Designing a minibinder against a Bdellovibrio cyclic nucleotide-binding domain

The target was a cyclic nucleotide-binding domain-containing protein from an unclassified Bdellovibrio.

Target sequence: MSALEQLHKQEYKAGEFIFFQGDVEKHFYIIETGTVKICTMDRAGKEVEINRIADGESFGEFALLDNAPRSASAKCVTDVVVVRVSEDGFQELLNDLPVWANCMLKSFVGRLKKIMDEQKDQQV

Starting binder sequence: MKKKSEEIKELRKEMEEVLEIVEEILEEREEKGEEDDDEEYKVLEALRKILKILIRFAKKLEKN

Structure prediction before any mutation:
């Protein structure tokens, strides 16, 4: 079974949540069609929209780089089709690539993770 | 002694250059009609998708 078969399409209706703030799920998503908003809950319990994303964009990618619970919820603004990728599925995808591609992508991921970690340290 | 914003931009540009090469190869194979029965095409398509994700992540880091 190739790693490409680990990329499963999921369909959501407008108003549905793909994941909630605080979830420990290890998936990231690529939008094929539709619009998703990223939102959080403030201390008063009010929903705060952070961003909107649409066709061809991704969200939840911190799952690849960070072992933290979801910092925000993802809610469908329209009907949405996404490709869902698990952490294990991502690693299998990398392992199915030629060695040069695997090494290059792992290098990119590692460098992004280092920069992300440095930004978190400065925010403290 | 680079600033973090310059380091992120350089990384994003490196990934974009690789993506451009991958897209050129994919486009060439599509013009020849090789995409359906070519395992290398499927690997390159996966690489394109992964690179796009990483580039979007880099862009988000640049905004922070």
């Amino acid at each position: 079974m190739s790693a490409l078969e680990q990329l499963h399409k999921q369909e959501y209706k407008a108003g549905e949540f793909i994941f909630f703030q605080g979830d420990v799920e290890k998936h990231f998503y690529i939008i094929e069609t539709g619009t998703v908003k990223i939102c959080t809950m403030d201390r008063a319990g009010k929903e705060v929209e952070i961003n909107r994303i649409a066709d061809g964009e991704s969200f939840g990618e911190f799952a690849l780089l960070d072992n933290a619970p979801r910092s925000a919820s993802a809610k469908c603004v329209t009907d949405v089709v996404v490709v869902r990728v698990s952490e294990d599925g991502f690693q299998e995808l990398l392992n199915d690539l030629p060695v040069w591609a695997n090494c290059m992508l792992k290098s990119f991921v590692g460098r992004l993770k280092k920069i992300m970690d440095e930004q978190k340290d400065q925010q403290v | 002694m680079k600033k973090k914003s310059e380091e992120i931009k350089e990384l994003r540009k490196e990934m974009e250059e690789v993506l451009e090469i991958v897209e050129e190869i994919l486009e060439e194979r599509e013009e020849k009609g090789e995409e359906d029965d070519d395992e290398e095409y499927k690997v390159l398509e996966a690489l394109r998708k992964i690179l796009k994700i990483l580039i979007r992540f880099a862009k988000k880091l640049e905004k922070n």

Nothing was tested at the bench, so all structures and effects on binding described here are model predictions.

The first mutant, V43T + F57I, outperformed the starting binder in silico. Both swaps lay in the binder's second helix. T43 kept valine's contacts with target L97 and P98, while I57 gave up target M116 but stayed against E61, F62, L65 and L112. A smaller hydrophobic side chain may have suited that mostly nonpolar patch, though neither swap was tried alone. This mutant became the parent, the best design so far and the base for further swaps.

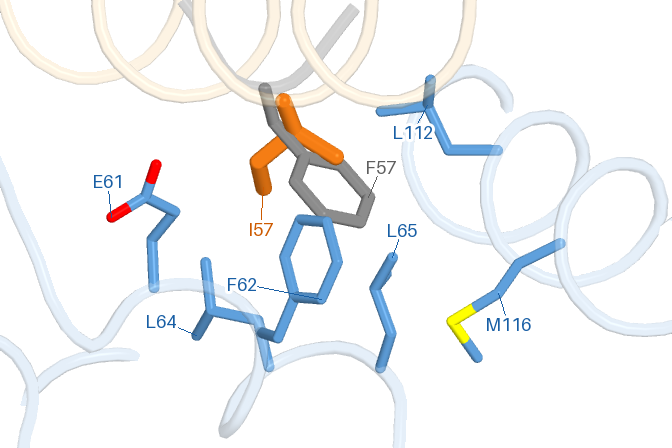
Binder swap F57I beside target E61, F62, L65, L112 and M116, with the old side chain gray, the new one orange and target residues blue. These views use one predicted model apiece and draw its polar contacts as dashes; the text follows the consensus of the predictions, so the two can differ.

E14N + L51Y was predicted to weaken binding severely. In the parent, binder E14 in the first helix formed a salt bridge with target R111, and L51 in the second lay against target L105 and F108. The mutant could not be placed reliably on the target, so its contacts were unknown. Tyrosine's bulk and hydroxyl may have fitted poorly between those hydrophobic residues.

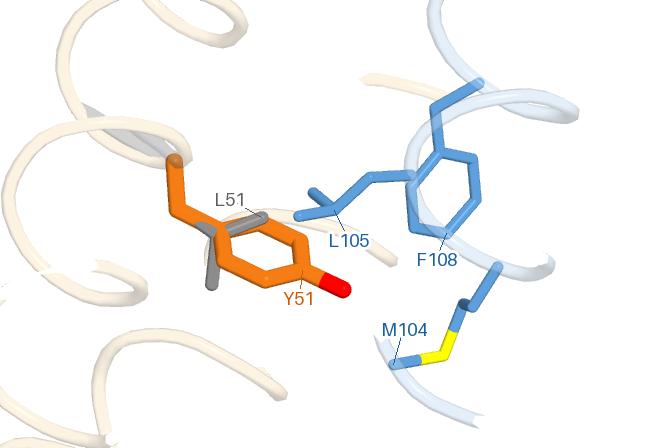
Binder swap L51Y with target M104, L105 and F108.

L54V + I57Y underperformed the parent by a wide margin in silico. V54 only grazed target V109 and L112, which leucine had reached comfortably. Y57 gained a hydrogen bond to target D66 but left E61 and L112, and binder L61 lost its hydrogen bond to target Q119. The larger side chain may have disturbed how this end of the helix sat.

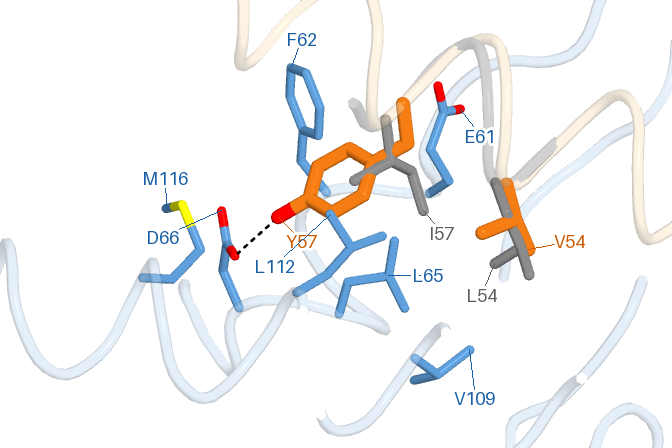
Binder swaps I57Y and L54V among target F62, L65, D66, V109 and L112.

With K4W + K49F, predicted binding strengthened, and both swaps passed into the parent. Near the start of the first helix, W4 kept lysine's hydrogen bond to target Q122 and leaned on Q119 instead of E118. K49 had made no lasting contact, whereas F49 reached target L7, I30 and L93. Covering this extra hydrophobic patch was a plausible source of the gain, although tryptophan may have contributed.

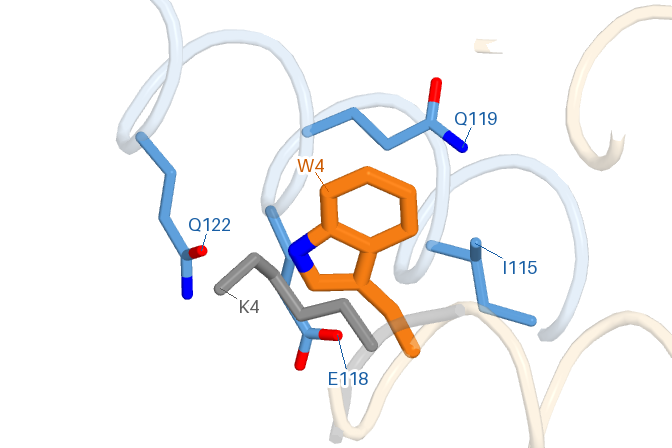
Binder swap K4W near target E118, Q119 and Q122.

I57E + L61F underperformed in silico, leaving the parent in place. E57 lost target L112 and brought a negative charge close to target E61, a likely repulsion. At the end of the second helix, binder F61 picked up target I115 but lost leucine's contact with F62 and its backbone hydrogen bond to Q119.

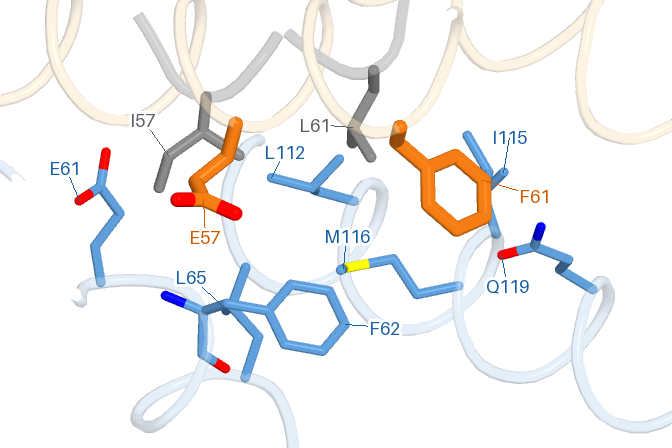
Binder swaps I57E and L61F with target E61, F62, L112, I115 and Q119.

The model predicted weaker binding for L47A + L61E. Binder L47 had nestled among target W100, A101 and L105, while alanine only brushed L105. Binder E61 stayed against target F62 and M116 but lost its hold on Q119. Shrinking one hydrophobic side chain and placing a charge beside nonpolar residues could each have been costly.

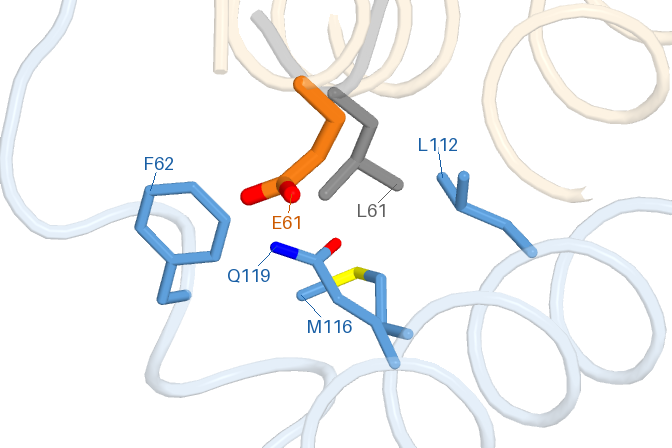
Binder swap L61E beside target F62, M116 and Q119.

A46T + R56T outperformed the parent in silico and replaced it. A46 had scarcely reached target L97, whereas the larger threonine rested against both L93 and L97. T56 gave up arginine's hydrogen bond to the backbone of target G56 and only skimmed S58 and E61. Better filling at position 46 may have outweighed that loss.

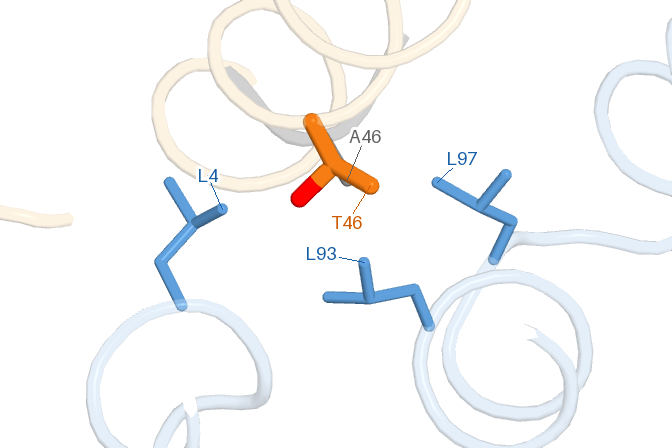
Binder swap A46T with target L4, L93 and L97.

T43D + L47Q left predicted binding about the same, and the parent stayed. D43 still met target L97 and P98. Q47 lost target W100 and L105 but kept A101 and reached L97. Both binder positions thus tolerated polar side chains, perhaps because this edge of the interface was partly open to water.

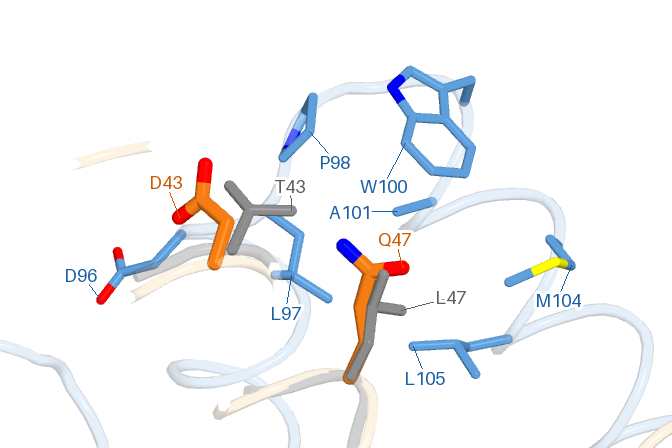
Binder swaps L47Q and T43D near target L97, P98, W100, A101 and L105.

L11F + K42A matched the parent in silico and was not kept. In the first helix, F11 met the same target residues as leucine, F108, R111 and L112, so the site appeared to have room for a ring. A42 dropped lysine's contact with target S2 at no evident cost.

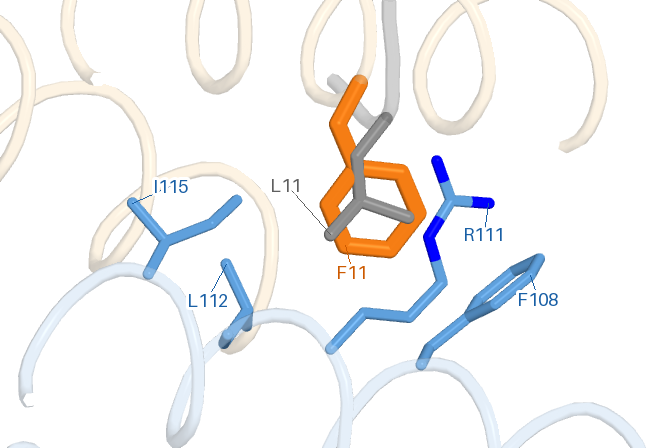
Binder swap L11F against target F108, R111 and L112.

I53L + I57D was predicted to weaken binding. Binder L53 lay against target F28 just as isoleucine had. D57 lost target L112 and set its carboxylate near target E61. This echoed the earlier glutamate swap and made the acid the likelier cause.

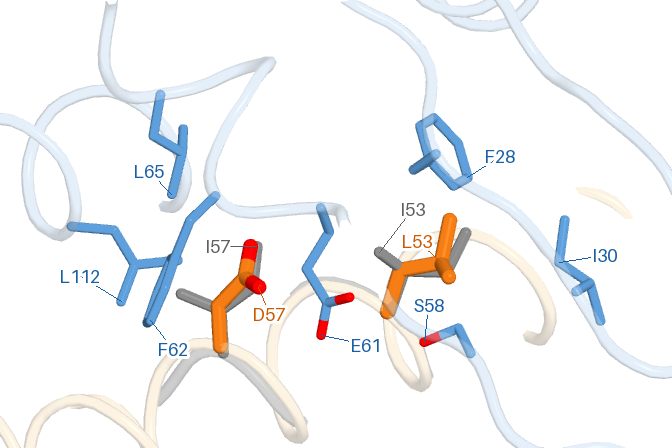
Binder swaps I57D and I53L with target F28, E61, F62, L65 and L112.

K42T + L61W underperformed the parent in silico. T42 lost target S2, but so had alanine without harm. W61 retained target F62 and M116 and made a hydrogen bond to Q119, yet binder M15 and I57 both left target L112, and binder N64 lost its own bond to Q119. The bulky ring may have shifted its neighbors.

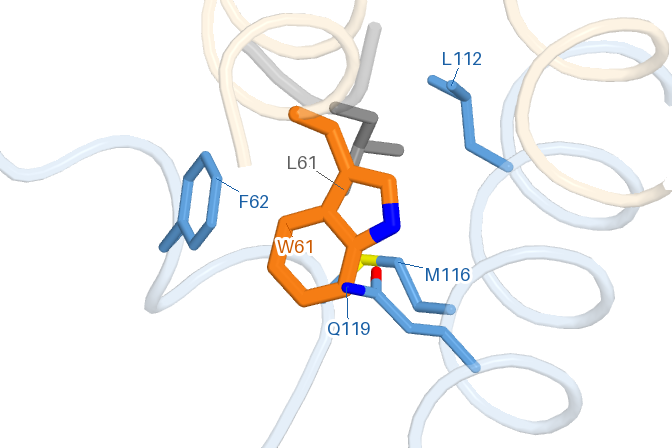
Binder swap L61W with target F62, L112, M116 and Q119.

Predicted binding also weakened with T46R + F49N. R46 kept target L97 and reached A3 but let go of L93. N49 made no persistent contact where phenylalanine had spanned target L4, L7, I30 and L93. Together the swaps uncovered much of that hydrophobic patch, which probably explained the decline.

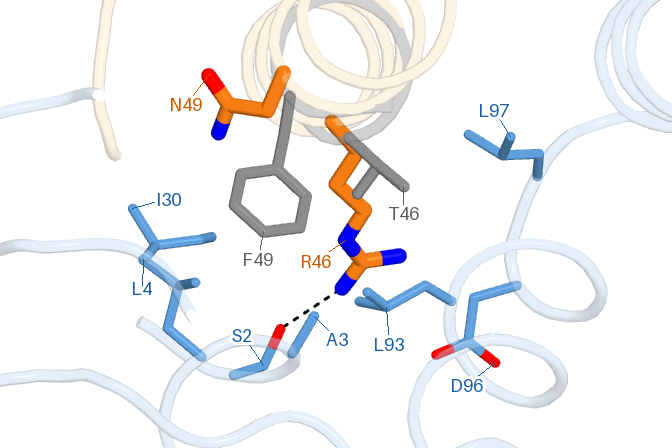
Binder swaps T46R and F49N near target A3, L4, I30, L93 and L97.

I8L + E14R made no clear difference in silico, and neither swap was retained. In the first helix, L8 kept isoleucine's contact with target I115. R14 lost the salt bridge to target R111 and lay against F108 instead. The bridge therefore looked dispensable, pointing toward L51Y as the larger problem in the earlier E14N + L51Y mutant.

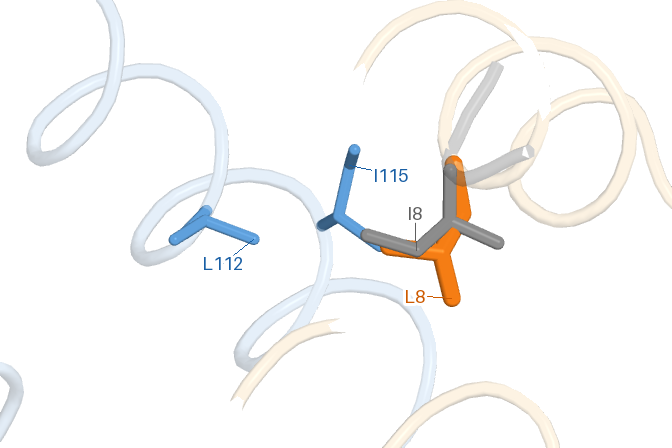
Binder swap I8L beside target L112 and I115.

L54Y + N64A performed on a par with the parent in silico and was set aside. Y54 added target F90, L105 and F108 to leucine's contacts with V109 and L112, while A64, at the binder's tip, lost the hydrogen bond to target Q119. The effects may have canceled, or both may have been small; a broader footprint did not guarantee a better design.

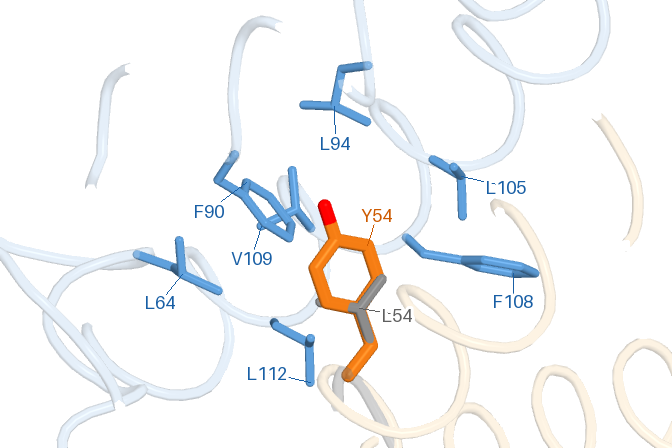
Binder swap L54Y among target F90, L105, F108, V109 and L112.

T56H + I57N was predicted to bind more weakly than the parent. H56 gained a contact with target F28, but N57 touched only L65, leaving target E61, F62 and L112. Binder K60 and L61 also lost target F62. Since asparagine is uncharged, the trouble at position 57 seemed to extend beyond repulsion to a loss of hydrophobic fit.

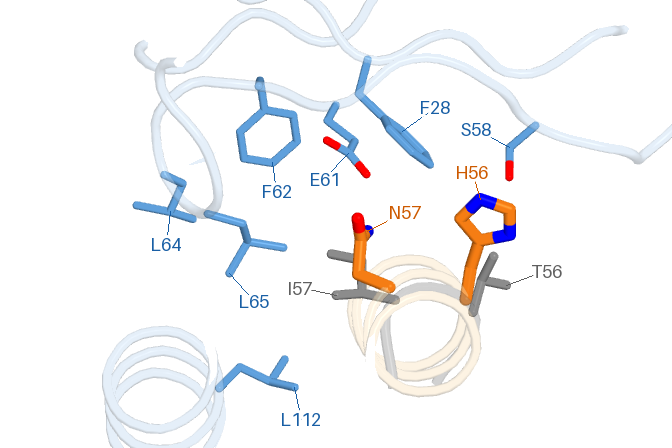
Binder swaps I57N and T56H with target F28, E61, F62, L65 and L112.

For E7T + E45L, predicted binding was essentially unchanged, so the parent stood. T7 stayed against target I115 and removed a negative charge from beside target E118, with no apparent benefit. In the second helix, L45 was as marginal to target L4 as glutamate had been.

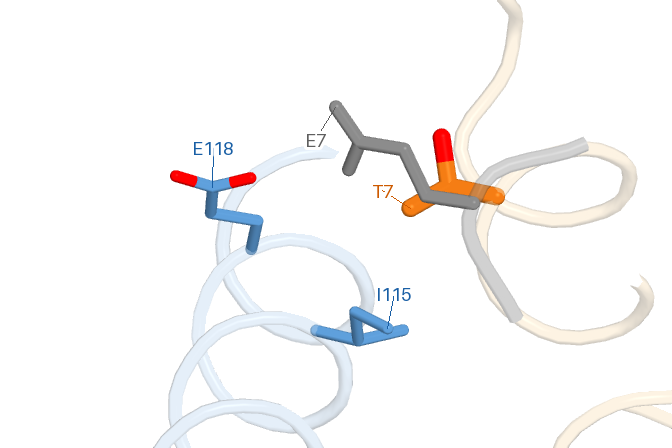
Binder swap E7T near target I115 and E118.

L11G + N64D fell far below the parent in silico. Lacking a side chain, G11 lost target L112 and hardly reached F108 and R111; glycine also tends to destabilize helices. The salt bridge from binder E14 to target R111 disappeared, and D64 only grazed target Q119. Because alanine had been tolerated at position 64, the gap at position 11 was the stronger suspect.

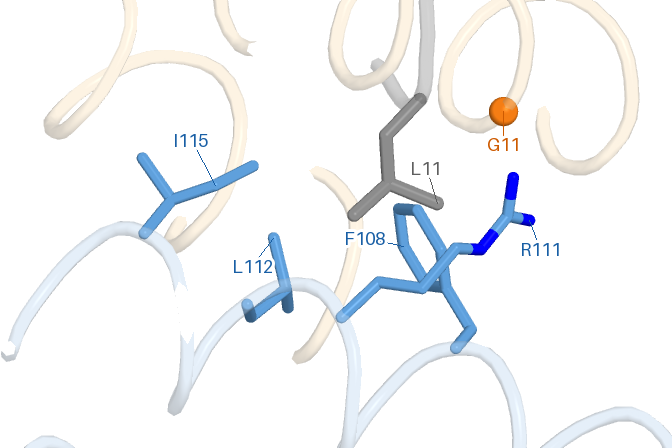
Binder swap L11G with target F108, R111, L112 and I115.

I8L + L54V was predicted to strengthen binding and became the parent. L8 again met target I115, and V54 again made only slight contact with target V109 and L112. Elsewhere, binder I50 gained target L93 and binder I57 gained target L64. The helix may have settled differently, but the swapped residues' own contacts did not explain the gain. Valine's presence here suggested that I57Y had driven the earlier drop with L54V + I57Y, although the parent had changed since.

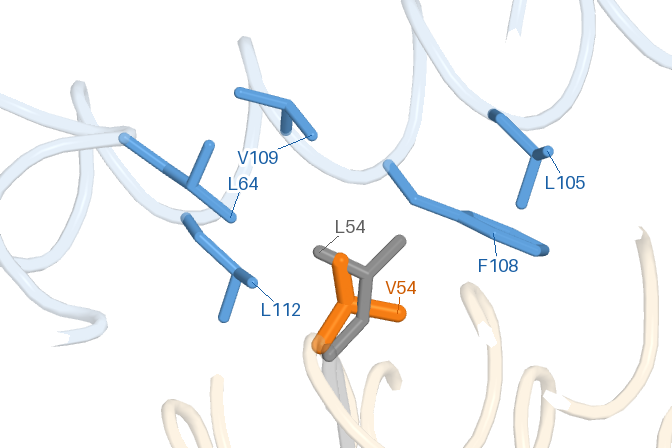
Binder swap L54V among target L64, L105, F108, V109 and L112.

That mutant was the best overall. It carried K4W + I8L + V43T + A46T + K49F + L54V + R56T + F57I and far outperformed the starting binder in silico, with a confidently modelled interface.

Final binder sequence: MKKWSEELKELRKEMEEVLEIVEEILEEREEKGEEDDDEEYKTLETLRFILKIVITIAKKLEKN

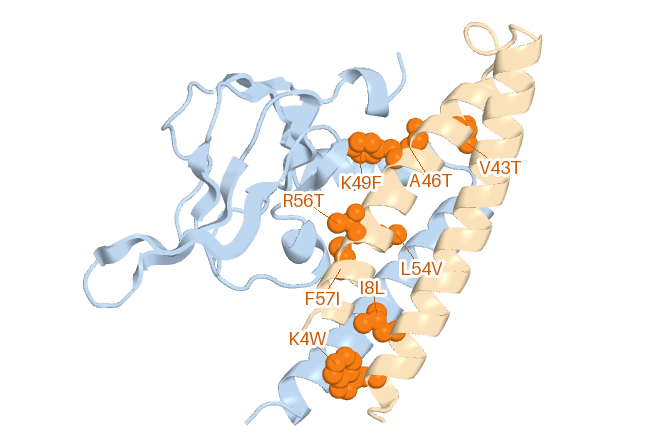
The final complex, with the target pale blue, the binder pale orange and side chains that differ from the start as orange spheres.

Because swaps always came in pairs, the preferences at single positions remained inferences. The predictions favored two binder helices covering a largely hydrophobic target surface. At its center, they favored leucine or phenylalanine at binder position 11 against target F108 and L112, with M15, I50 and L51 supplying further nonpolar contact. Toward one end, they favored isoleucine at 57 against target F62, L65 and L112, and leucine at 61 against target F62 and M116, with binder W4 nearby at target Q119 and Q122. On the flank, they favored phenylalanine at 49 over target L4, L7, I30 and L93, supported by threonine at 46.

The predictions disfavored glycine at binder position 11, tyrosine at 51, asparagine at 49, acidic, polar or aromatic residues at 57, and rings or a negative charge at 61. They allowed more freedom at 7, 14, 42, 43, 45 and 64, and position 54 accepted valine, leucine or tyrosine. Overall, they favored well-fitted hydrophobic side chains over sheer bulk or any single hydrogen bond or salt bridge.